A phenylalanine, the only aromatic residue of the site, lies among polar, charged and aliphatic side chains on a helical face of a DUF29 domain-containing protein from Cyanophyceae. This protein, or possibly one domain of it, was the target for a nanobody (VHH) of 112 residues.

Target sequence: DLDNLDLDNLIEELESLGRNDLNKVRSLLRQIIIHILLLEYCQEEHDRNYRHWQGEIIAFRDDLNNSLTNTLKNKLVQELAHIYNVAVKVVVQKTGLASNLFPDNCPYSLEQLFDDNWYPQK

Starting nanobody: EVQLVESGGGLVQAGGSLRLSCVASGIIFENNTMAWYRQPPGNERDWVATIFEKHTGYADSVKGRFTVSRDNAKNTLYLQMNSLEPEDTATYYCWDEDNDIWGQGTLVTVSS

Predicted complex (target, then binder):
């Protein structure tokens, strides 16, 4: 019902919104991975940090699950390795731990990362 | 091309306040995780604060004194620094975590 000019403008707006949504879910997944890595690898912090990091993961998972679509999930499947690699960089920057302590490949499945009830041992 | 430009640094007396700005260009700023780091003279770069949407985090050494915020309409990240101490002297950098891009830094000197 729109002419070609109006349709082109609408398509560009929709494409911009889609890029925004993807950036949001990428960032949320990265934050979940960062905090999961902190829980698993930063044992020197006491129980207070553990509860704090779990609380952040709960909030990030809630936001992520409310934002996901099947299309966005498929894109995250494709991008998980990259998102994990960036997450390791962030943890190294925050903690000063040696980067070689972390697996080269993401050791977590998306099913685990999305699961409100799953946390790494210790 | 993503660029981050910090400003607002300078010389301030202990107990004083400064507000740093970091203007981003070339990105959709709204959904990025942004952070402030600082590098004291002769030392390693230390995390200061992170912001993503409504979520913020702070290093213990600045908690209660520094506040990170953002204005998405202006593509600008802020760091409000209150009750400054000489140990806060450093070059402050903003970091776009999503794109792994750093700004050039702005020097903050806190005198006794």
């Amino acid at each position: 019902d729109l002419d070609n000019l109006d349709l082109d403008n609408l398509i560009e707006e929709l494409e911009s919104l889609g890029r925004n949504d993807l950036n949001k879910v990428r960032s949320l997944l990265r934050q979940i991975i960062i905090h999961i890595l902190l829980l698993e690898y930063c044992q020197e912090e006491h129980d207070r940090n553990y509860r704090h990091w779990q609380g952040e993961i709960i909030a990030f998972r809630d936001d992520l699950n409310n934002s996901l679509t099947n299309t966005l999930k498929n894109k995250l499947v494709q991008e998980l390795a990259h998102i994990y690699n960036v997450a390791v960089k962030v943890v190294v920057q925050k903690t000063g731990l040696a980067s070689n302590l972390f697996p080269d490949n993401c050791p977590y499945s998306l099913e685990q990362l999305f699961d409100d009830n799953w946390y790494p041992q210790k | 091309e993503v660029q981050l430009v910090e400003s607002g640094g300078g010389l301030v007396q202990a107990g004083g306040s400064l507000r740093l700005s970091c203007v981003a260009s070339g990105i959709i700023f709204e959904n990025n995780t942004m952070a402030w780091y600082r590098q004291p003279p002769g030392n390693e770069r230390d995390w200061v604060a992170t912001i993503f949407e409504k979520h913020t985090g702070y290093a213990d050494s600045v908690k209660g004194r520094f506040t990170v915020s953002r204005d998405n309409a202006k593509n600008t990240l802020y760091l409000q620094m209150n009750s400054l101490e000489p140990e806060d002297t450093a070059t402050y950098y903003c970091w776009d975590e999503d794109n792994d891009i750093w700004g050039q830094g702005t020097l903050v000197t806190v005198s006794s």

Nothing here was measured, and every structure and effect on binding came from computational prediction. Residues are numbered sequentially along each chain, not by an antibody scheme. Each variant was made from the best design up to that point, called the reference, and its substitutions were carried forward only if it improved on that design. The first reference was the starting nanobody, which could not be placed on the target with confidence.

On this prediction, E97H would make binding weaker. It replaced an acidic side chain in CDR3 with a largely neutral ring. Neither version had a reliable placement, so the decline could not be traced to a contact.

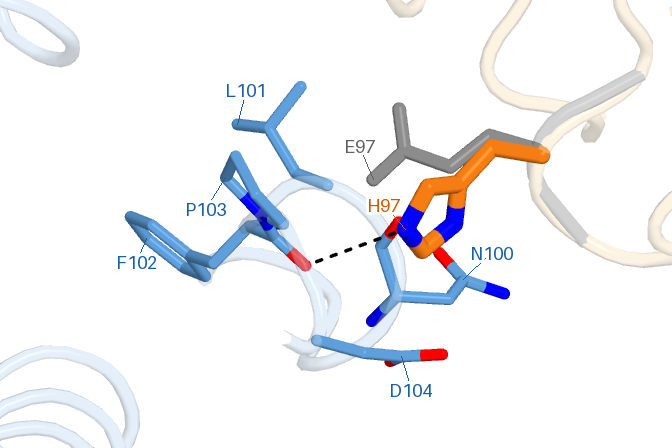
E97H near target Asn100 to Asp104, with the old binder laid onto the new pose, the old side chain in gray, the new one in orange and target residues in blue. Throughout, dashed lines are the polar contacts of just the one model drawn; a bond that most other predictions lack is treated as absent in the text.

When introduced into this binder, F52W was predicted to impair binding. The aromatic side chain in CDR2 grew larger, but the complex remained too uncertain to show why that hurt.

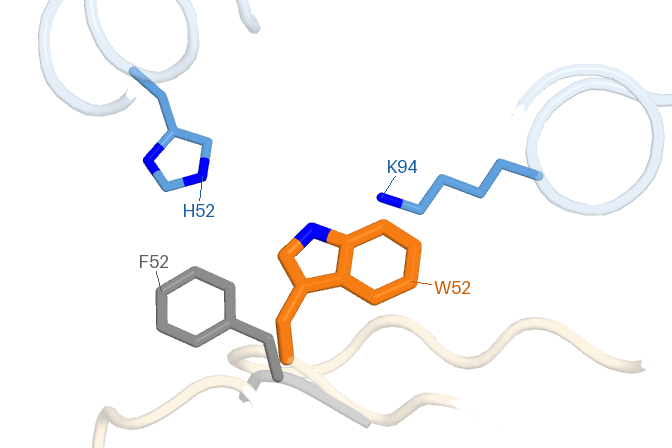
F52W with target His52 and Lys94, the old binder laid onto the new pose.

Scoring H55L suggested poorer binding. Leucine removed the hydrogen-bonding ability of this CDR2 position, though again there was no dependable pose to interpret.

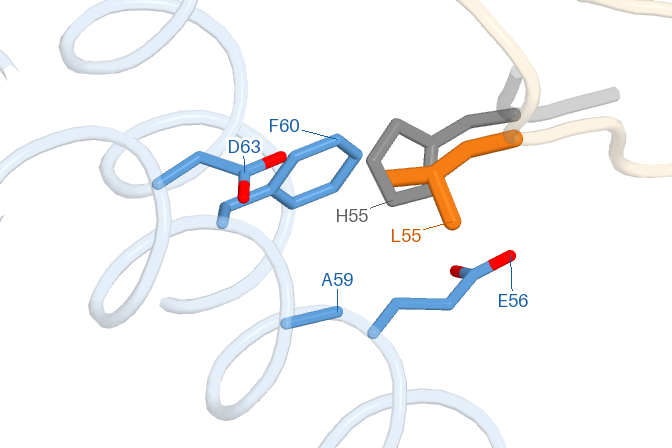
H55L with target Glu56, Ala59, Phe60 and Asp63.

Carrying I28D/D98N, the nanobody was probably a stronger binder, and it became the reference. A defined interface now emerged. In CDR1, the binder's Asp28 rested against target Asn20, while in CDR3 its Asn98 hydrogen-bonded to target Asn23, Ser27 and Arg30. Both short, polar side chains seemed suited to this polar stretch of helix, but this variant alone could not divide the credit.

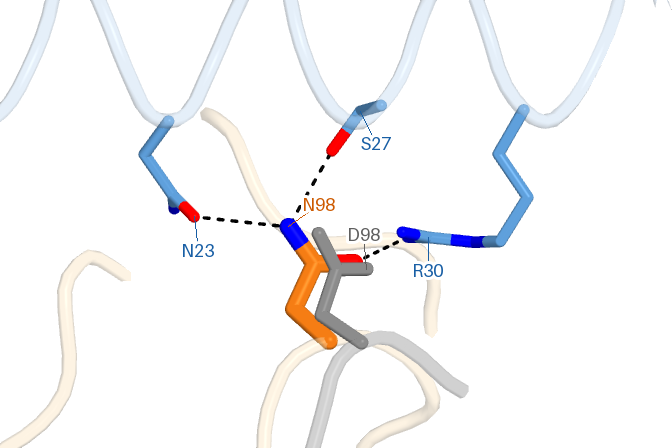
D98N with target Asn23, Ser27 and Arg30.

T50A appeared highly detrimental to predicted binding. The binder's Thr50, in CDR2, had only grazed target Lys94, yet with alanine the model no longer settled on a placement. So faint a contact did not explain so large a loss, although a polar group beside the lysine may have mattered.

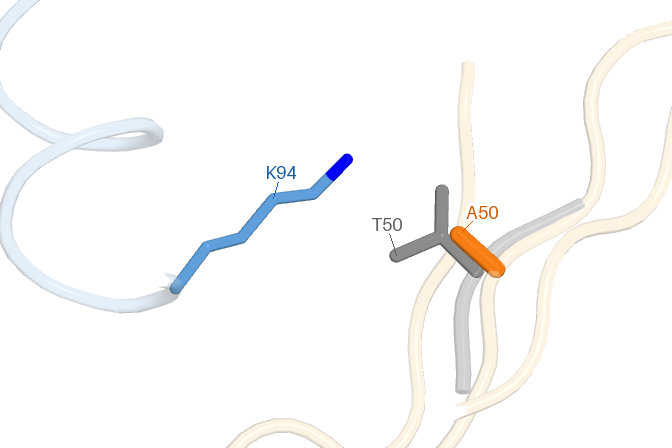
T50A with target Lys94.

What N31A produced, in the model, was weaker binding. Asn31 of CDR1 had lain against target Lys24 and made a backbone hydrogen bond to target Ser27, and with alanine the pose became uncertain. Since alanine retains the backbone, the asparagine side chain presumably contributed through packing or by shaping the loop.

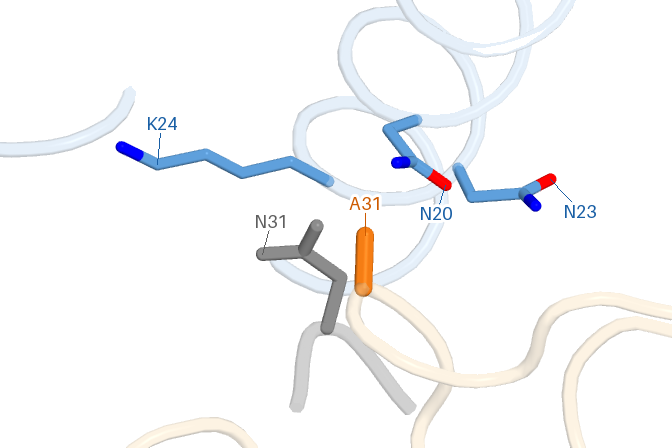
N31A with target Asn20, Asn23 and Lys24.

On this prediction, N98D would leave binding about the same, so Asn98 stayed. Aspartate kept the hydrogen bond to target Ser27, gave up the one to Asn23, and met Arg30 through packing and a salt bridge. Elsewhere, the binder's Asn31 gained a hydrogen bond to target Asn20 and its Asp60 paired with target Arg48, while its Asn32 and Tyr37 lost hydrogen bonds to target Asn23 and Gln93. These exchanges apparently balanced. Because this reversal left I28D as the only change from the start, I28D was the likely source of the earlier gain.

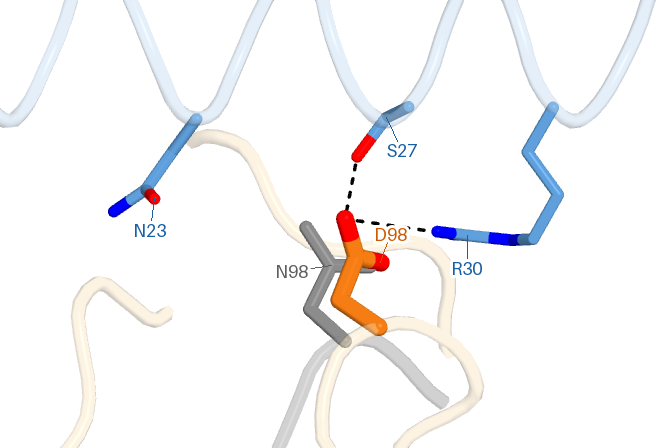
N98D with target Asn23, Ser27 and Arg30.

When introduced into this binder, T50D greatly improved predicted binding and gave the new reference. Where threonine had merely brushed target Lys94, aspartate formed a salt bridge with it. A short acidic side chain seemed to put the complementary charge just where the lysine could reach it.

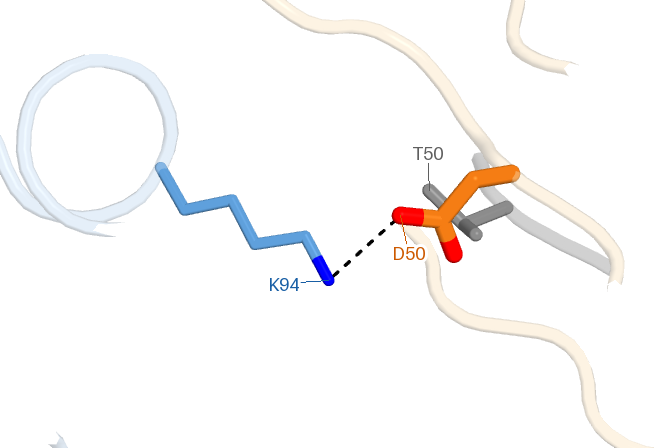
T50D with target Lys94.

Scoring T33S suggested essentially unchanged binding, and threonine was retained. At this CDR1 position, serine preserved the hydrogen bond to target Gln31 and added one to Arg30. Either small hydroxyl side chain seemed adequate, with threonine's methyl group counting for little.

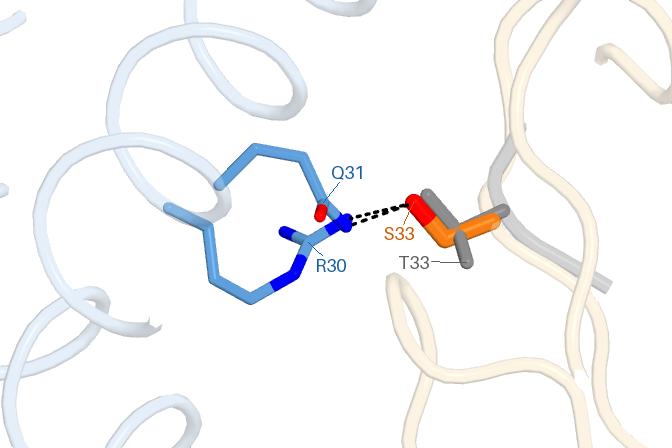
T33S with target Arg30 and Gln31.

Carrying F52N, the nanobody was probably a far weaker binder than the reference. Its Phe52 had been seated against target Ser27, Leu28 and Phe60, and with asparagine no trustworthy complex was obtained. A small polar amide was presumably a poor cover for this largely hydrophobic patch.

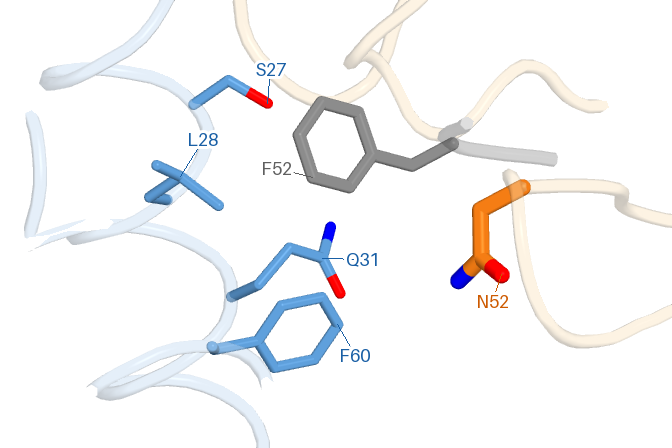
F52N with target Ser27, Leu28, Gln31 and Phe60.

D50Q appeared very damaging to predicted binding. Glutamine still reached target Lys94, but with a neutral hydrogen bond in place of the salt bridge. This suggested that polarity alone was insufficient and that the charge mattered, though glutamine's extra length may also have fitted badly.

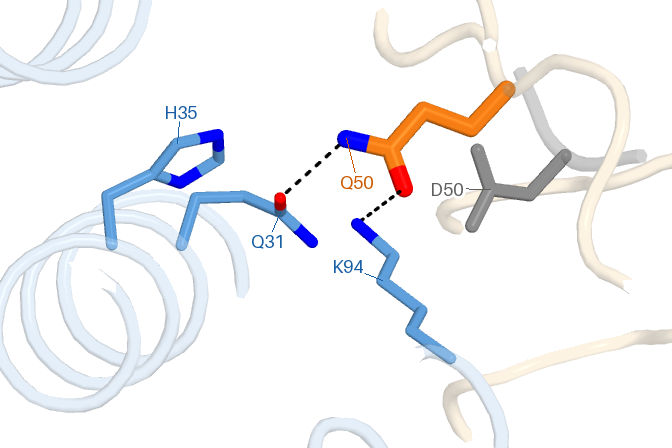
D50Q with target Gln31, His35 and Lys94.

What T33L/E53A produced was much weaker modelled binding. The binder's Leu33 leaned on target Gln31 but could not hydrogen-bond to it as threonine had. In CDR2, Ala53 removed the unfavorable approach of Glu53 to target Asp63, yet made no lasting contact of its own. The binder's Asp28 also lost its packing against target Asn20. Losing the hydroxyl at position 33 was a plausible cause, but the two substitutions were not separated.

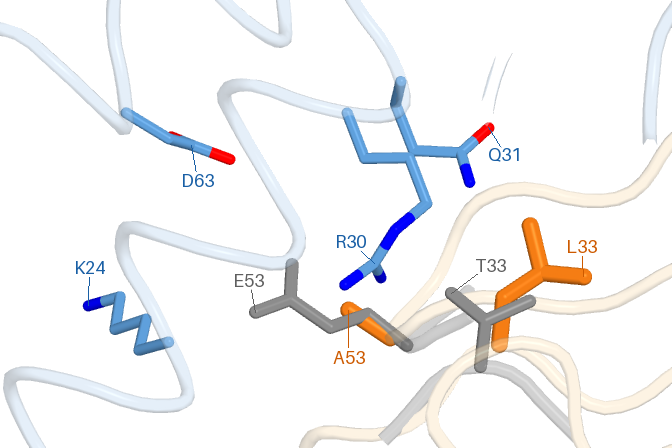
T33L/E53A with target Lys24, Arg30, Gln31 and Asp63.

On this prediction, F52L would make binding stronger, and it was carried forward. Leucine stayed against target Ser27 and Leu28 but no longer touched Phe60. Its neighbors' contacts changed too: the binder's Glu53 gained a salt bridge to target Lys24, and its His55 packed against target Ala59 and switched its hydrogen bond from Glu56 to Asp63. A smaller side chain that was still hydrophobic may have let CDR2 settle better, a reading consistent with the losses from both tryptophan and asparagine.

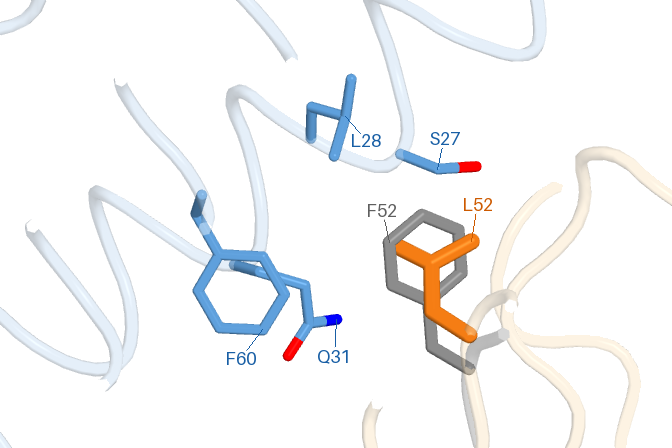
F52L with target Ser27, Leu28, Gln31 and Phe60.

When introduced into this binder, T33R was predicted to impair binding severely. Arginine hydrogen-bonded to target Gln31 and packed against it, but brought a positive charge close to target Lys94. The salt bridge between the binder's Glu97 and target Arg30 also disappeared. Keeping the hydrogen bond was thus not enough, and together with the serine and leucine variants this suggested a position with room only for a small side chain.

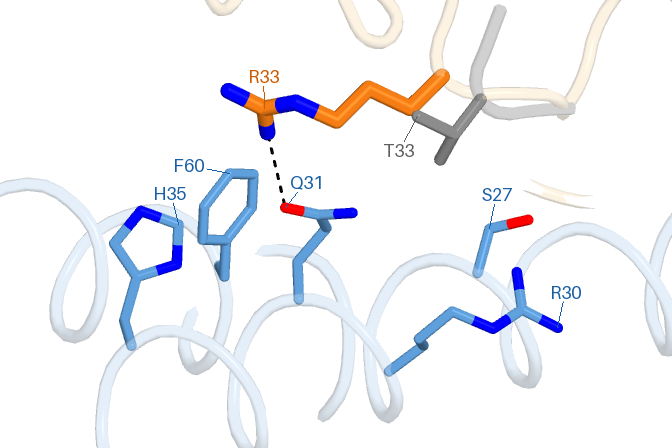
T33R with target Ser27, Arg30, Gln31, His35 and Phe60.

Scoring D50F suggested much poorer binding. The new ring packed against target Phe60, at the price of the salt bridge to Lys94. The binder's Asp100 also lost its pairing with target Lys89, and its Lys63 came near the like-charged target Arg48. Aromatic packing apparently could not replace the charge pair, and the distant changes hinted that the whole nanobody had shifted.

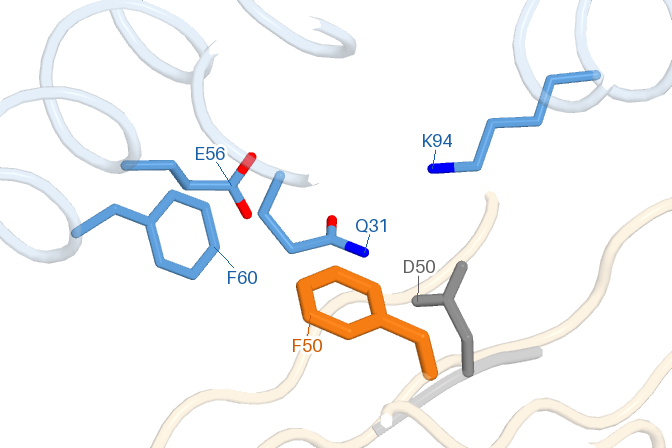
D50F with target Gln31, Glu56, Phe60 and Lys94.

Carrying E53L, the nanobody was probably a stronger binder, and it took over as the reference. Glutamate had paired with target Lys24 while sitting close to the like-charged Asp63. Leucine gave up both interactions and lay against target Lys24 and Leu28. Relief of the repulsion, together with packing on the leucine and presumably on the lysine's hydrocarbon stem, seemed to outweigh the lost salt bridge.

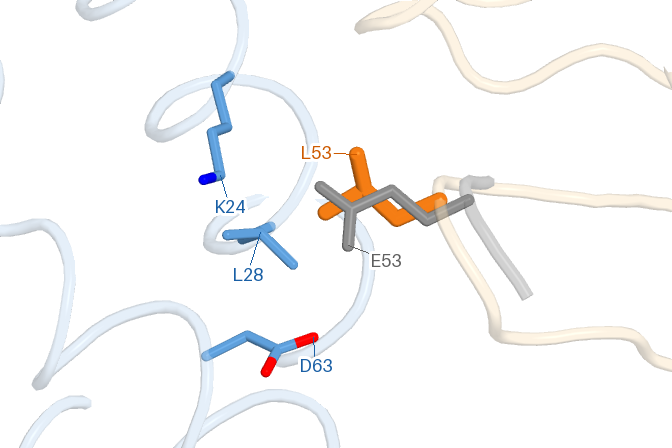
E53L with target Lys24, Leu28 and Asp63.

N98T appeared detrimental to predicted binding. Threonine hydrogen-bonded to and packed against target Arg30, but lost asparagine's links to Asn23 and Ser27. The binder's Tyr37 also lost its hydrogen bond to target Gln93, and its Glu97 stopped packing against Arg30. The branched side chain probably could not span Ser27 and Arg30 as both asparagine and aspartate did.

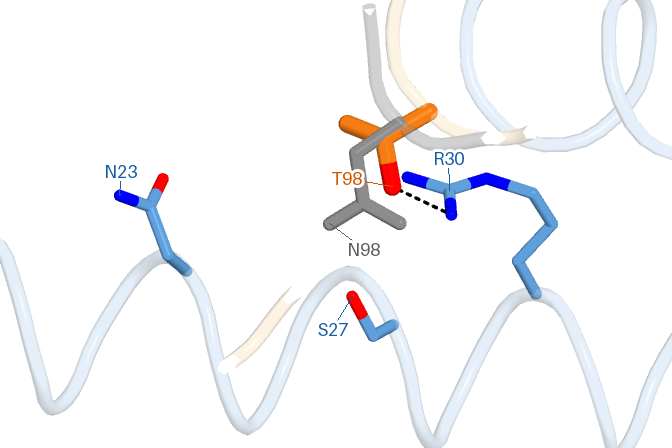
N98T with target Asn23, Ser27 and Arg30.

What L53E/N98D produced, by prediction, was weaker binding. The binder's Glu53 touched target Lys24 without a salt bridge, lost contact with Leu28 and again approached Asp63. Its Asp98 hydrogen-bonded to target Ser27 and paired with Arg30, while its Glu97 lost both packing and salt bridge with that arginine, perhaps through competition between the adjacent acids. The hydrogen bond from binder Tyr37 to target Gln93 went as well. The earlier single substitutions pointed toward L53E as the main cost, though N98D was not tested alone in this background.

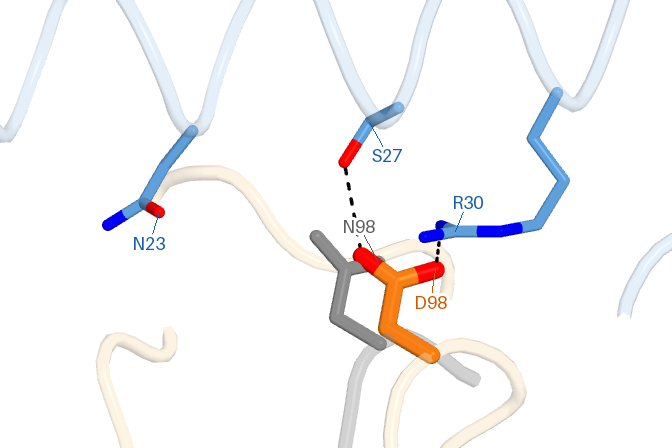
N98D with target Asn23, Ser27 and Arg30.

On this prediction, L53S would make binding weaker. Leucine's packing against target Lys24 and Leu28 was lost, and serine found no consistent partner. Since serine also avoided a charge conflict with target Asp63, leucine's advantage seemed to come at least partly from its nonpolar bulk.

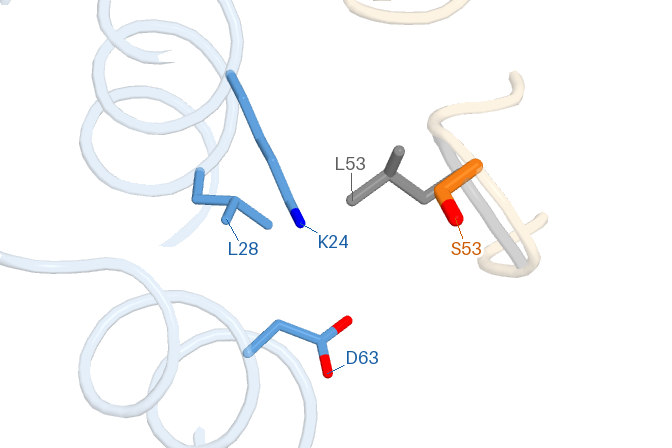
L53S with target Lys24, Leu28 and Asp63.

The best design overall carried I28D/T50D/F52L/E53L/D98N. It was predicted to bind far better than the starting nanobody, and its interface was modelled with confidence.

Final nanobody: EVQLVESGGGLVQAGGSLRLSCVASGIDFENNTMAWYRQPPGNERDWVADILLKHTGYADSVKGRFTVSRDNAKNTLYLQMNSLEPEDTATYYCWDENNDIWGQGTLVTVSS

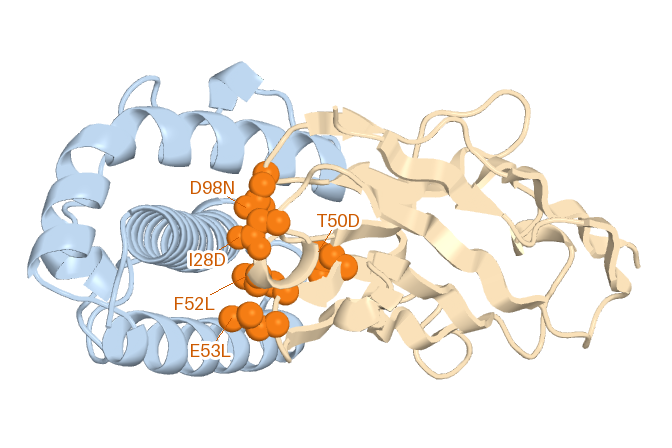
The final complex, with the target in pale blue, the binder in pale orange and the side chains that differ from the start as orange spheres.

The predictions favored, above all, a short acid at binder position 50 to pair with target Lys94. Beside it, they favored medium-sized hydrophobic side chains at positions 52 and 53, with leucines covering target Lys24, Ser27 and Leu28. Position 33 suited a small hydroxyl, threonine or serine, directed at target Gln31. Along the polar stretch from target Asn20 to Arg30, the preferred binder residues were Asp28, Asn31 and Asn98, with aspartate an equal alternative at 98 when tried alone.

Other binder residues completed the modelled interface. Glu97 paired with target Arg30 and hydrogen-bonded to Gln31, while His55 lay against target Ala59 and Phe60 and hydrogen-bonded to Asp63. Both were substituted only before a reliable pose existed, each unfavorably. The remaining contacts were never probed by substitution: salt bridges from binder Lys54 and Asp100 to target Asp63 and Lys89, hydrogen bonds from binder Asn32 and Tyr37 to target Asn23 and Gln93, and packing of binder Trp47 and Trp95 against target Lys94 and Val90, respectively.

The predictions argued against an uncharged residue at binder position 50, a bulky or positive one at 33, a polar or oversized one at 52, an acidic or very small one at 53, alanine at 31 and threonine at 98. They gave no reason to pursue target Phe60 with an aromatic ring from position 50 or 52, and favored matching the charge of Lys94 and covering the patch around Leu28 with aliphatic side chains.